# Designing a minibinder against a Caldiarchaeum subterraneum nucleotidyl transferase domain

The target is the polymerase nucleotidyl transferase domain-containing protein of Caldiarchaeum subterraneum.

Target sequence: MREARRRREIFQNLQHYLQKIKEAVKQLDNEARLYLFGSAARGDHIYASDVDILIVTKLHPAHVIAYLRELGFDEPFEFHVAWGERAEMYLKSADKIVEL

Starting binder: QKYIDFDILYDSAETEEEMKKVFKKLRKEIKKLVKKVKKSGLFDVKELEKLGEELYKLYKKNAGNEVAVFKIYKGMKRLYRKLRYKLEEVKERQ

All structures and outcomes described here are computed, not measured, and each outcome is judged at the predicted interface.

1. The first round makes the edit F70Q in helix 4 of the binder, and the modelled interface deteriorates. F70 rests against three aromatic residues of the target, F37, H80 and Y90, whereas glutamine keeps only the contact with Y90. A polar amide is probably a poor partner for this cluster of rings, because it must shed water and offers little nonpolar surface in return. The starting design remains the current lead.

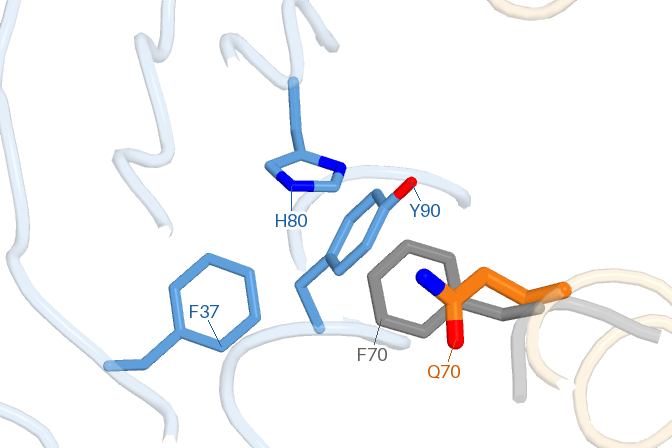
F70Q beside target F37, H80 and Y90, with the old side chain in gray, the new one in orange and the target's residues in blue. Only one of the repeated predictions is pictured each time, with dashes for its possible hydrogen bonds; a bond that most other predictions lack is treated as absent in the text.

2. D5E, in the loop before the binder's helix 1, leaves the modelled interface essentially unchanged. Either acid forms a salt bridge with target R69, and the longer glutamate also lies against that arginine. Binder D7 loses its own bridge to R69 but gains contact with target F79, and binder R81 picks up target S49. These gains and losses appear to cancel, and the edit is not kept.

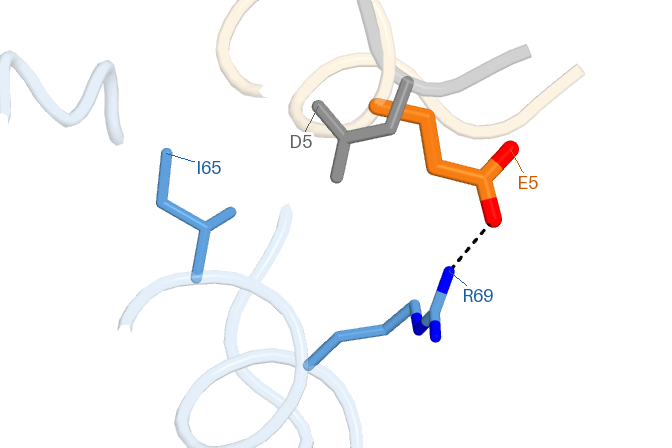
D5E with target I65 and R69.

3. With V67W in helix 4, the modelled interface improves greatly. Valine reaches only target M89, while tryptophan spreads across M89, Y90, S93 and A94, at the end of a target helix. Next door, binder E66 gains a salt bridge with target R86. The broad, flat indole probably buries a surface that the short valine leaves uncovered. This design becomes the current lead.

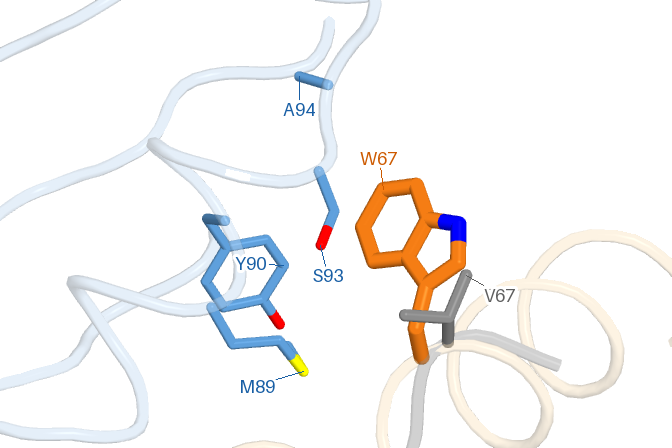
V67W with target M89, Y90, S93 and A94.

4. Two edits in helix 4, W67L and K74R, make the modelled interface deteriorate sharply. Leucine retains only target S93 from the patch that tryptophan covers. Binder K74 forms salt bridges with target D50, D52 and E78, but arginine, despite its equal charge, merely grazes target F37, G38 and D52. Both packing and charge pairing suffer, so the cost cannot be assigned to one edit. Both are discarded.

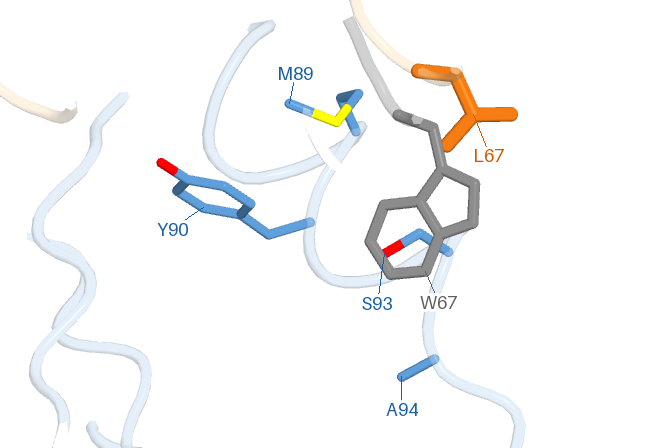
W67L with target M89, Y90, S93 and A94.

5. Y10F and D11S are made together in helix 1, and the modelled interface improves. Y10 has a backbone hydrogen bond to target R86, whereas F10 only brushes R86 and Y90. Like the aspartate, S11 touches target P61, hydrogen-bonds to the backbone of target V81 and bonds through its own backbone to R86, but it packs against V81 in place of H80. Binder I8 also gains target A66. A small, neutral side chain may be easier to bury beside the target strand than a carboxylate, although neither edit is tested alone. Both pass into the current lead.

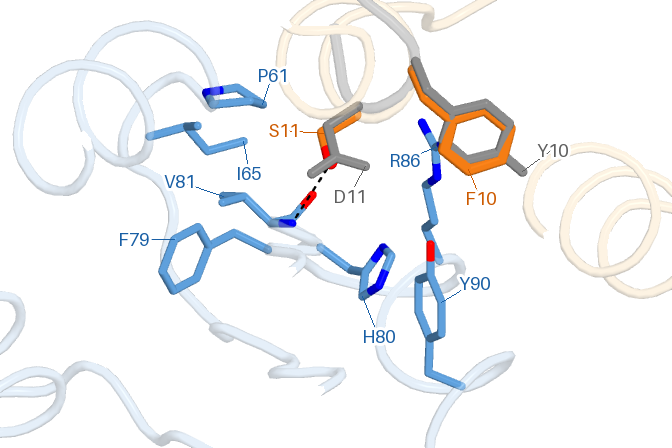
D11S and Y10F with target residues including P61, H80, V81, R86 and Y90.

6. When W67F is combined with K77R in helix 4, the modelled interface deteriorates. Phenylalanine holds target M89 and S93 but misses Y90 and A94. R77 keeps the lysine's salt bridge with target E78 and adds one with E75, yet it comes close to the positive charge of target R69. Meanwhile, binder K74 loses its bridges to target D50 and E78. The smaller ring and the rearranged charges could each contribute, and the current lead stands.

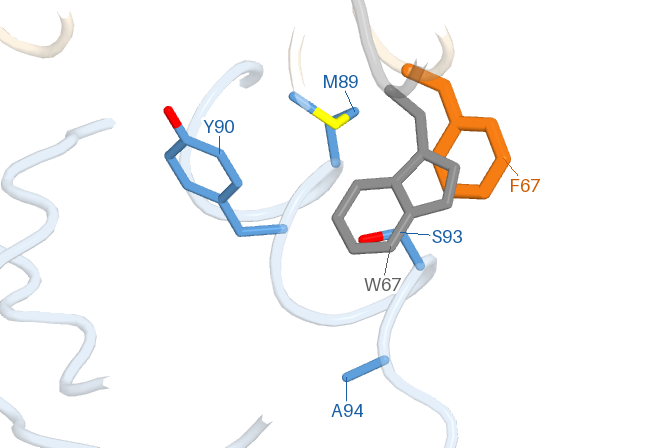
W67F with target M89, Y90, S93 and A94.

7. This round restores two starting residues through S11D in helix 1 and W67V in helix 4. The modelled interface deteriorates markedly. Aspartate returns to target H80 and forms a hydrogen bond with target Y90, while valine touches M89 and S93 but neither Y90 nor A94. Binder I8 lets go of target A66, and binder E66 loses its bridge to target R86. The added hydrogen bond evidently does not make up for the other changes, and neither reversal is retained.

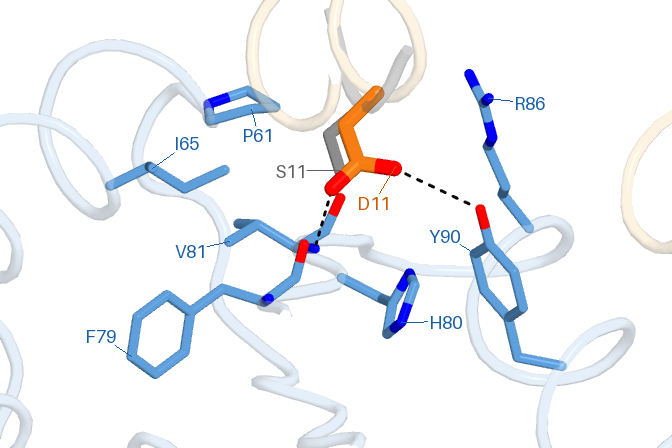
S11D with target residues including P61, H80, V81, R86 and Y90.

8. D5E and A13D alter the loops on either side of helix 1, and the modelled interface deteriorates. E5 preserves the salt bridge with target R69 and adds contact with I65, and D13 preserves alanine's backbone hydrogen bond to target R86. The losses fall in the helix between them: D7 no longer packs against target E78, I8 leaves target A66, and S11 loses its backbone bond to R86. Since D5E was neutral in round 2, suspicion falls on A13D or the combination, though that comparison used an earlier design. The pair is set aside.

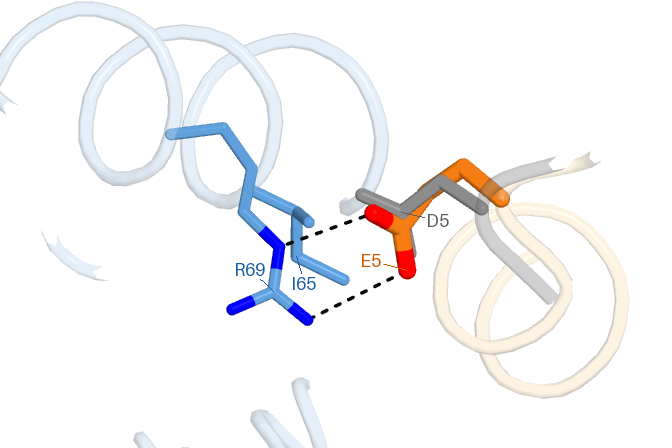
D5E with target I65 and R69.

9. W67V on its own causes the modelled interface to deteriorate steeply. Valine again reaches target M89 and S93 without covering Y90 or A94. Two turns along helix 4, binder K74 also loses its salt bridges with target D50 and E78, which suggests that the tryptophan helps to seat the helix. This edit alone could account for a large loss like that of round 7, leaving the effect of S11D unresolved. The current lead keeps W67.

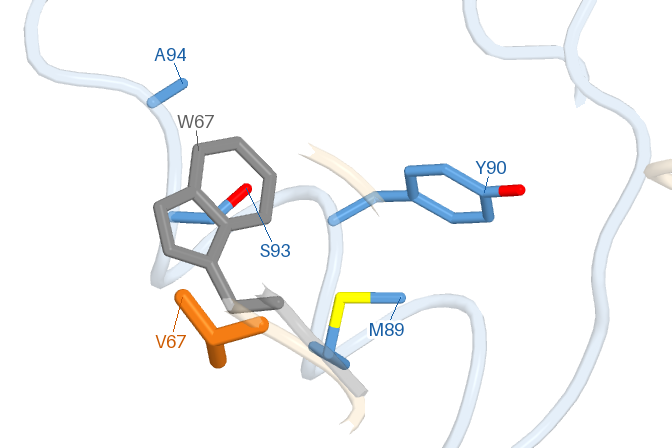
W67V with target M89, Y90, S93 and A94.

10. After S11E in helix 1, the modelled interface deteriorates greatly. Glutamate retains serine's hydrogen bonds to target V81 and R86, adds others to H80 and Y90, and lies against P61, I65 and H80. It gives up packing with V81, and binder Y85 loses a hydrogen bond to target E75, but the contacts do not explain so large an effect. One possibility is that confining a long, charged side chain here costs more than its new bonds repay. Serine stays.

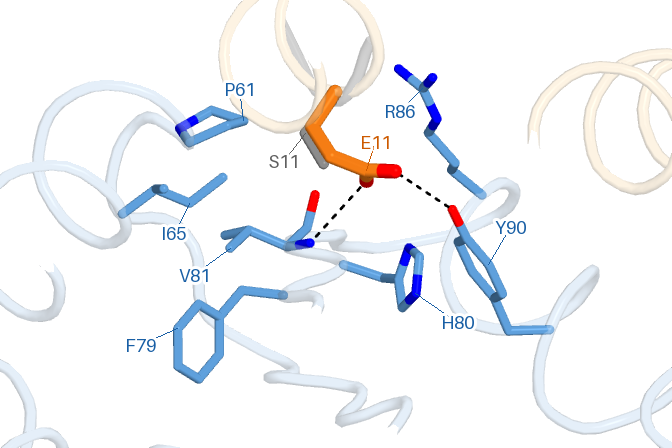
S11E with target residues including P61, I65, H80, V81 and Y90.

11. D7F and F10D exchange an acid and an aromatic ring within helix 1, and the modelled interface deteriorates severely. In the current lead, D7 forms a salt bridge with target R69, lies against E78 and F79, and hydrogen-bonds to the F79 backbone, while F10 has only glancing contacts. The edited binder cannot be placed reliably on the target, so its contacts are unknown. Loss of the polar anchor at position 7 is a plausible cause, but the new charge at position 10 may also matter. Neither edit is kept.

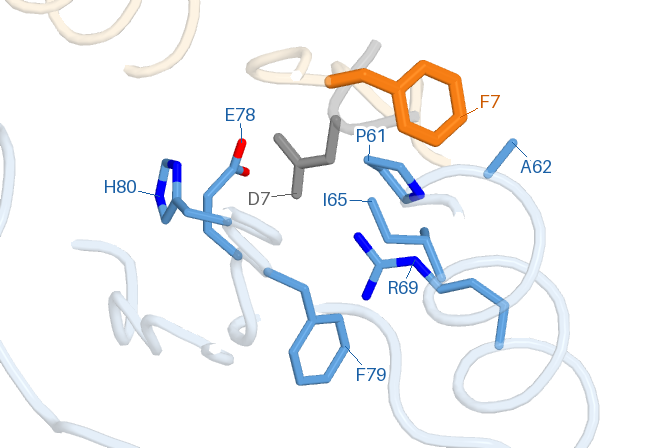
D7F with target residues including I65, R69, E78 and F79.

12. The pair D7L and S12I, also in helix 1, makes the modelled interface deteriorate strongly. Leucine fits against target I65, E78 and F79, but its side chain can supply neither the salt bridge with R69 nor the hydrogen bond to F79. Position 12 remains marginal, skimming target P61 and A62 as serine and H60 and A62 as isoleucine. Binder I8 loses target A62 and A66, and binder S11 loses P61, as though the helix has shifted. The current lead is retained.

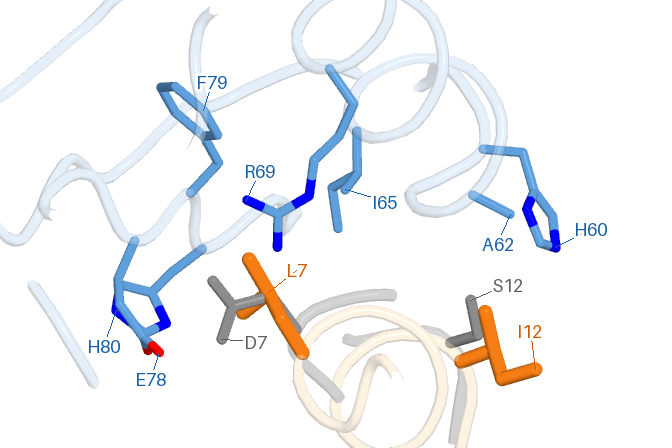
D7L and S12I with target residues including H60, A62, I65, R69, E78 and F79.

13. W67E places an acid in helix 4, and the modelled interface deteriorates by a wide margin. Glutamate touches target M89 and S93 but loses Y90 and A94. Aliphatic, smaller aromatic and charged replacements have now all missed these same two residues. The shared shortcoming therefore seems to be the absence of the indole's broad surface, with charge perhaps an added burden here. The edit is dropped.

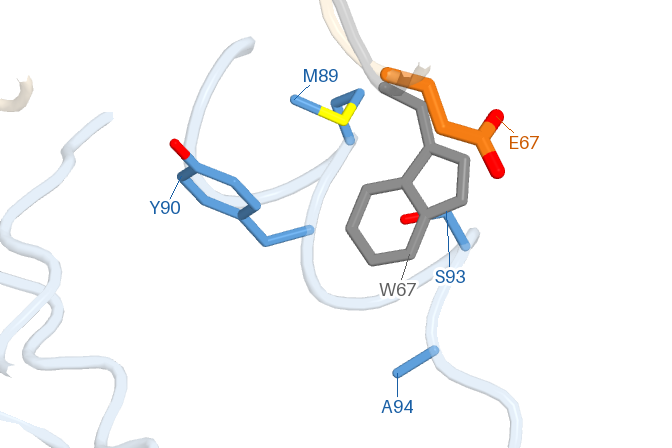
W67E with target M89, Y90, S93 and A94.

14. With E66M in helix 4, the modelled interface holds about steady. Methionine maintains the contact with target M89 but gives up the salt bridge with R86. Binder S11 also loses its backbone bond to R86, and binder Y85 its packing against target E3. The bridge from position 66 thus appears dispensable, as ion pairs often are when water competes for them. The current lead keeps E66.

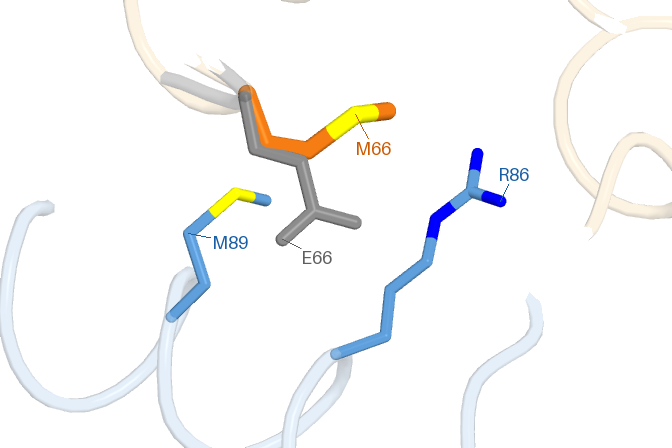
E66M with target R86 and M89.

15. F10L in helix 1 and F70I in helix 4 together leave the modelled interface much as it was. Position 10 stays peripheral, lightly touching target H80 and R86 instead of R86 and Y90. I70 keeps target Y90 and loses F37 and H80, but binder W67 now reaches F37. Binder K74 and K77 both lose their bridges to target E78 without an evident net cost. Glutamine at position 70 lost the same ring contacts in round 1, so the tolerance here may reflect isoleucine's nonpolar character, help from W67, or the accompanying edit. The pair is not adopted.

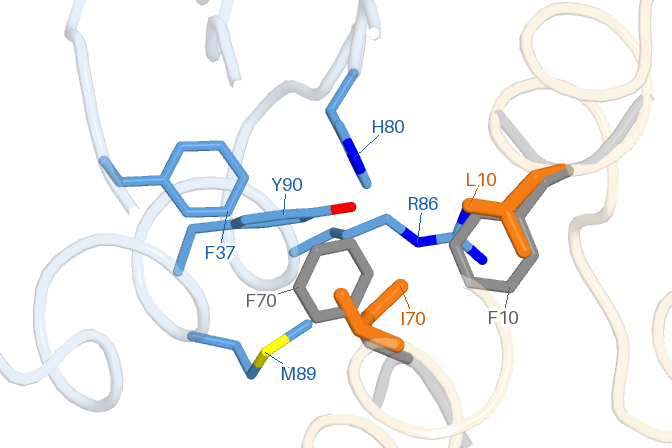
F70I and F10L with target F37, H80, R86, M89 and Y90.

16. When D7L in helix 1 is joined by R78S in helix 4, the modelled interface deteriorates sharply. Leucine again lies against target I65, E78 and F79 without the aspartate's polar bonds, and binder S11 loses both its packing and its hydrogen bond with target V81. Binder R78 has only a faint contact with target D50, and serine has no consistent partner. Because so little changes there, and round 12 also carried D7L, position 7 is the likelier cause, although it is never edited alone. Both edits are discarded.

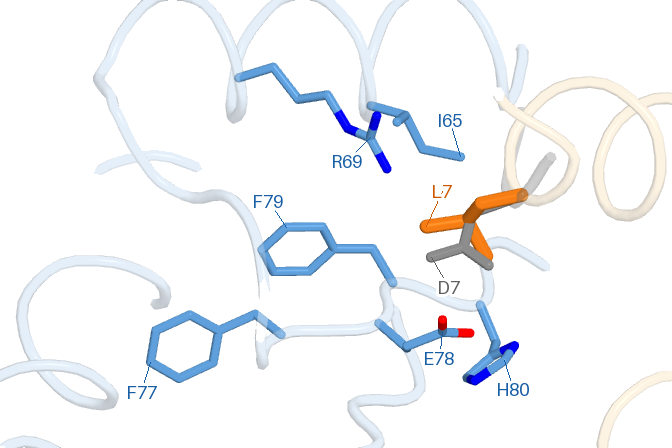
D7L with target residues including I65, R69, E78 and F79.

The best design overall is the one from round 5, which carries Y10F, D11S and V67W. Its modelled interface improves greatly on that of the starting binder and is predicted with confidence.

Final binder: QKYIDFDILFSSAETEEEMKKVFKKLRKEIKKLVKKVKKSGLFDVKELEKLGEELYKLYKKNAGNEWAVFKIYKGMKRLYRKLRYKLEEVKERQ

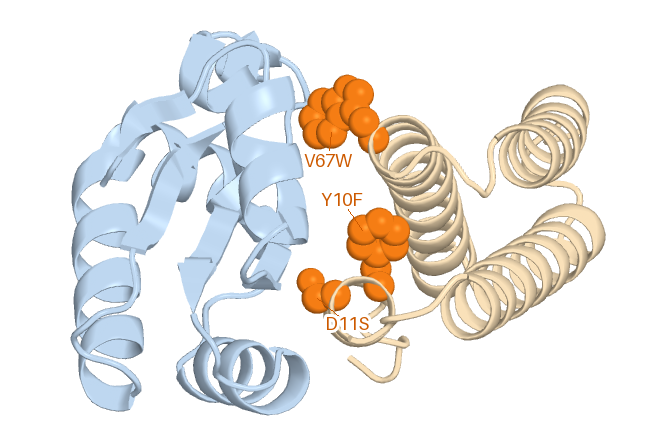
The whole final complex, with the target in pale blue, the binder in pale orange and the side chains changed by Y10F, D11S and V67W as orange spheres.

Against this target, the predictions most clearly favor tryptophan at binder position 67, where it covers target M89, Y90, S93 and A94. Every design with a smaller residue there fares worse. Nearby, they favor a nonpolar side chain at position 70, facing the target's aromatic cluster: phenylalanine serves, isoleucine is tolerated in the one setting tried, and glutamine is disfavored. Further along helix 4, binder K74, K77, R81 and R84 meet the acidic patch of target D50, D52, E75 and E78. Positive charge appears to suit this face, although some individual bridges can be spared, and arginine should not be assumed to stand in for lysine.

On helix 1, the predictions favor short polar side chains that bond to the backbone of the target strand. Aspartate at position 7 links target F79 and R69, and all designs with a hydrophobic replacement fare far worse, though each carries a second edit. At position 11, serine, introduced together with F10, suits the site beside target P61 and V81, whereas glutamate is best avoided despite its extra hydrogen bonds. Between them, binder I8 supplies nonpolar contact with target A62, I65 and A66. There is more latitude at position 5, where either acid pairs with target R69, and at position 66, where glutamate and methionine give similar modelled interfaces.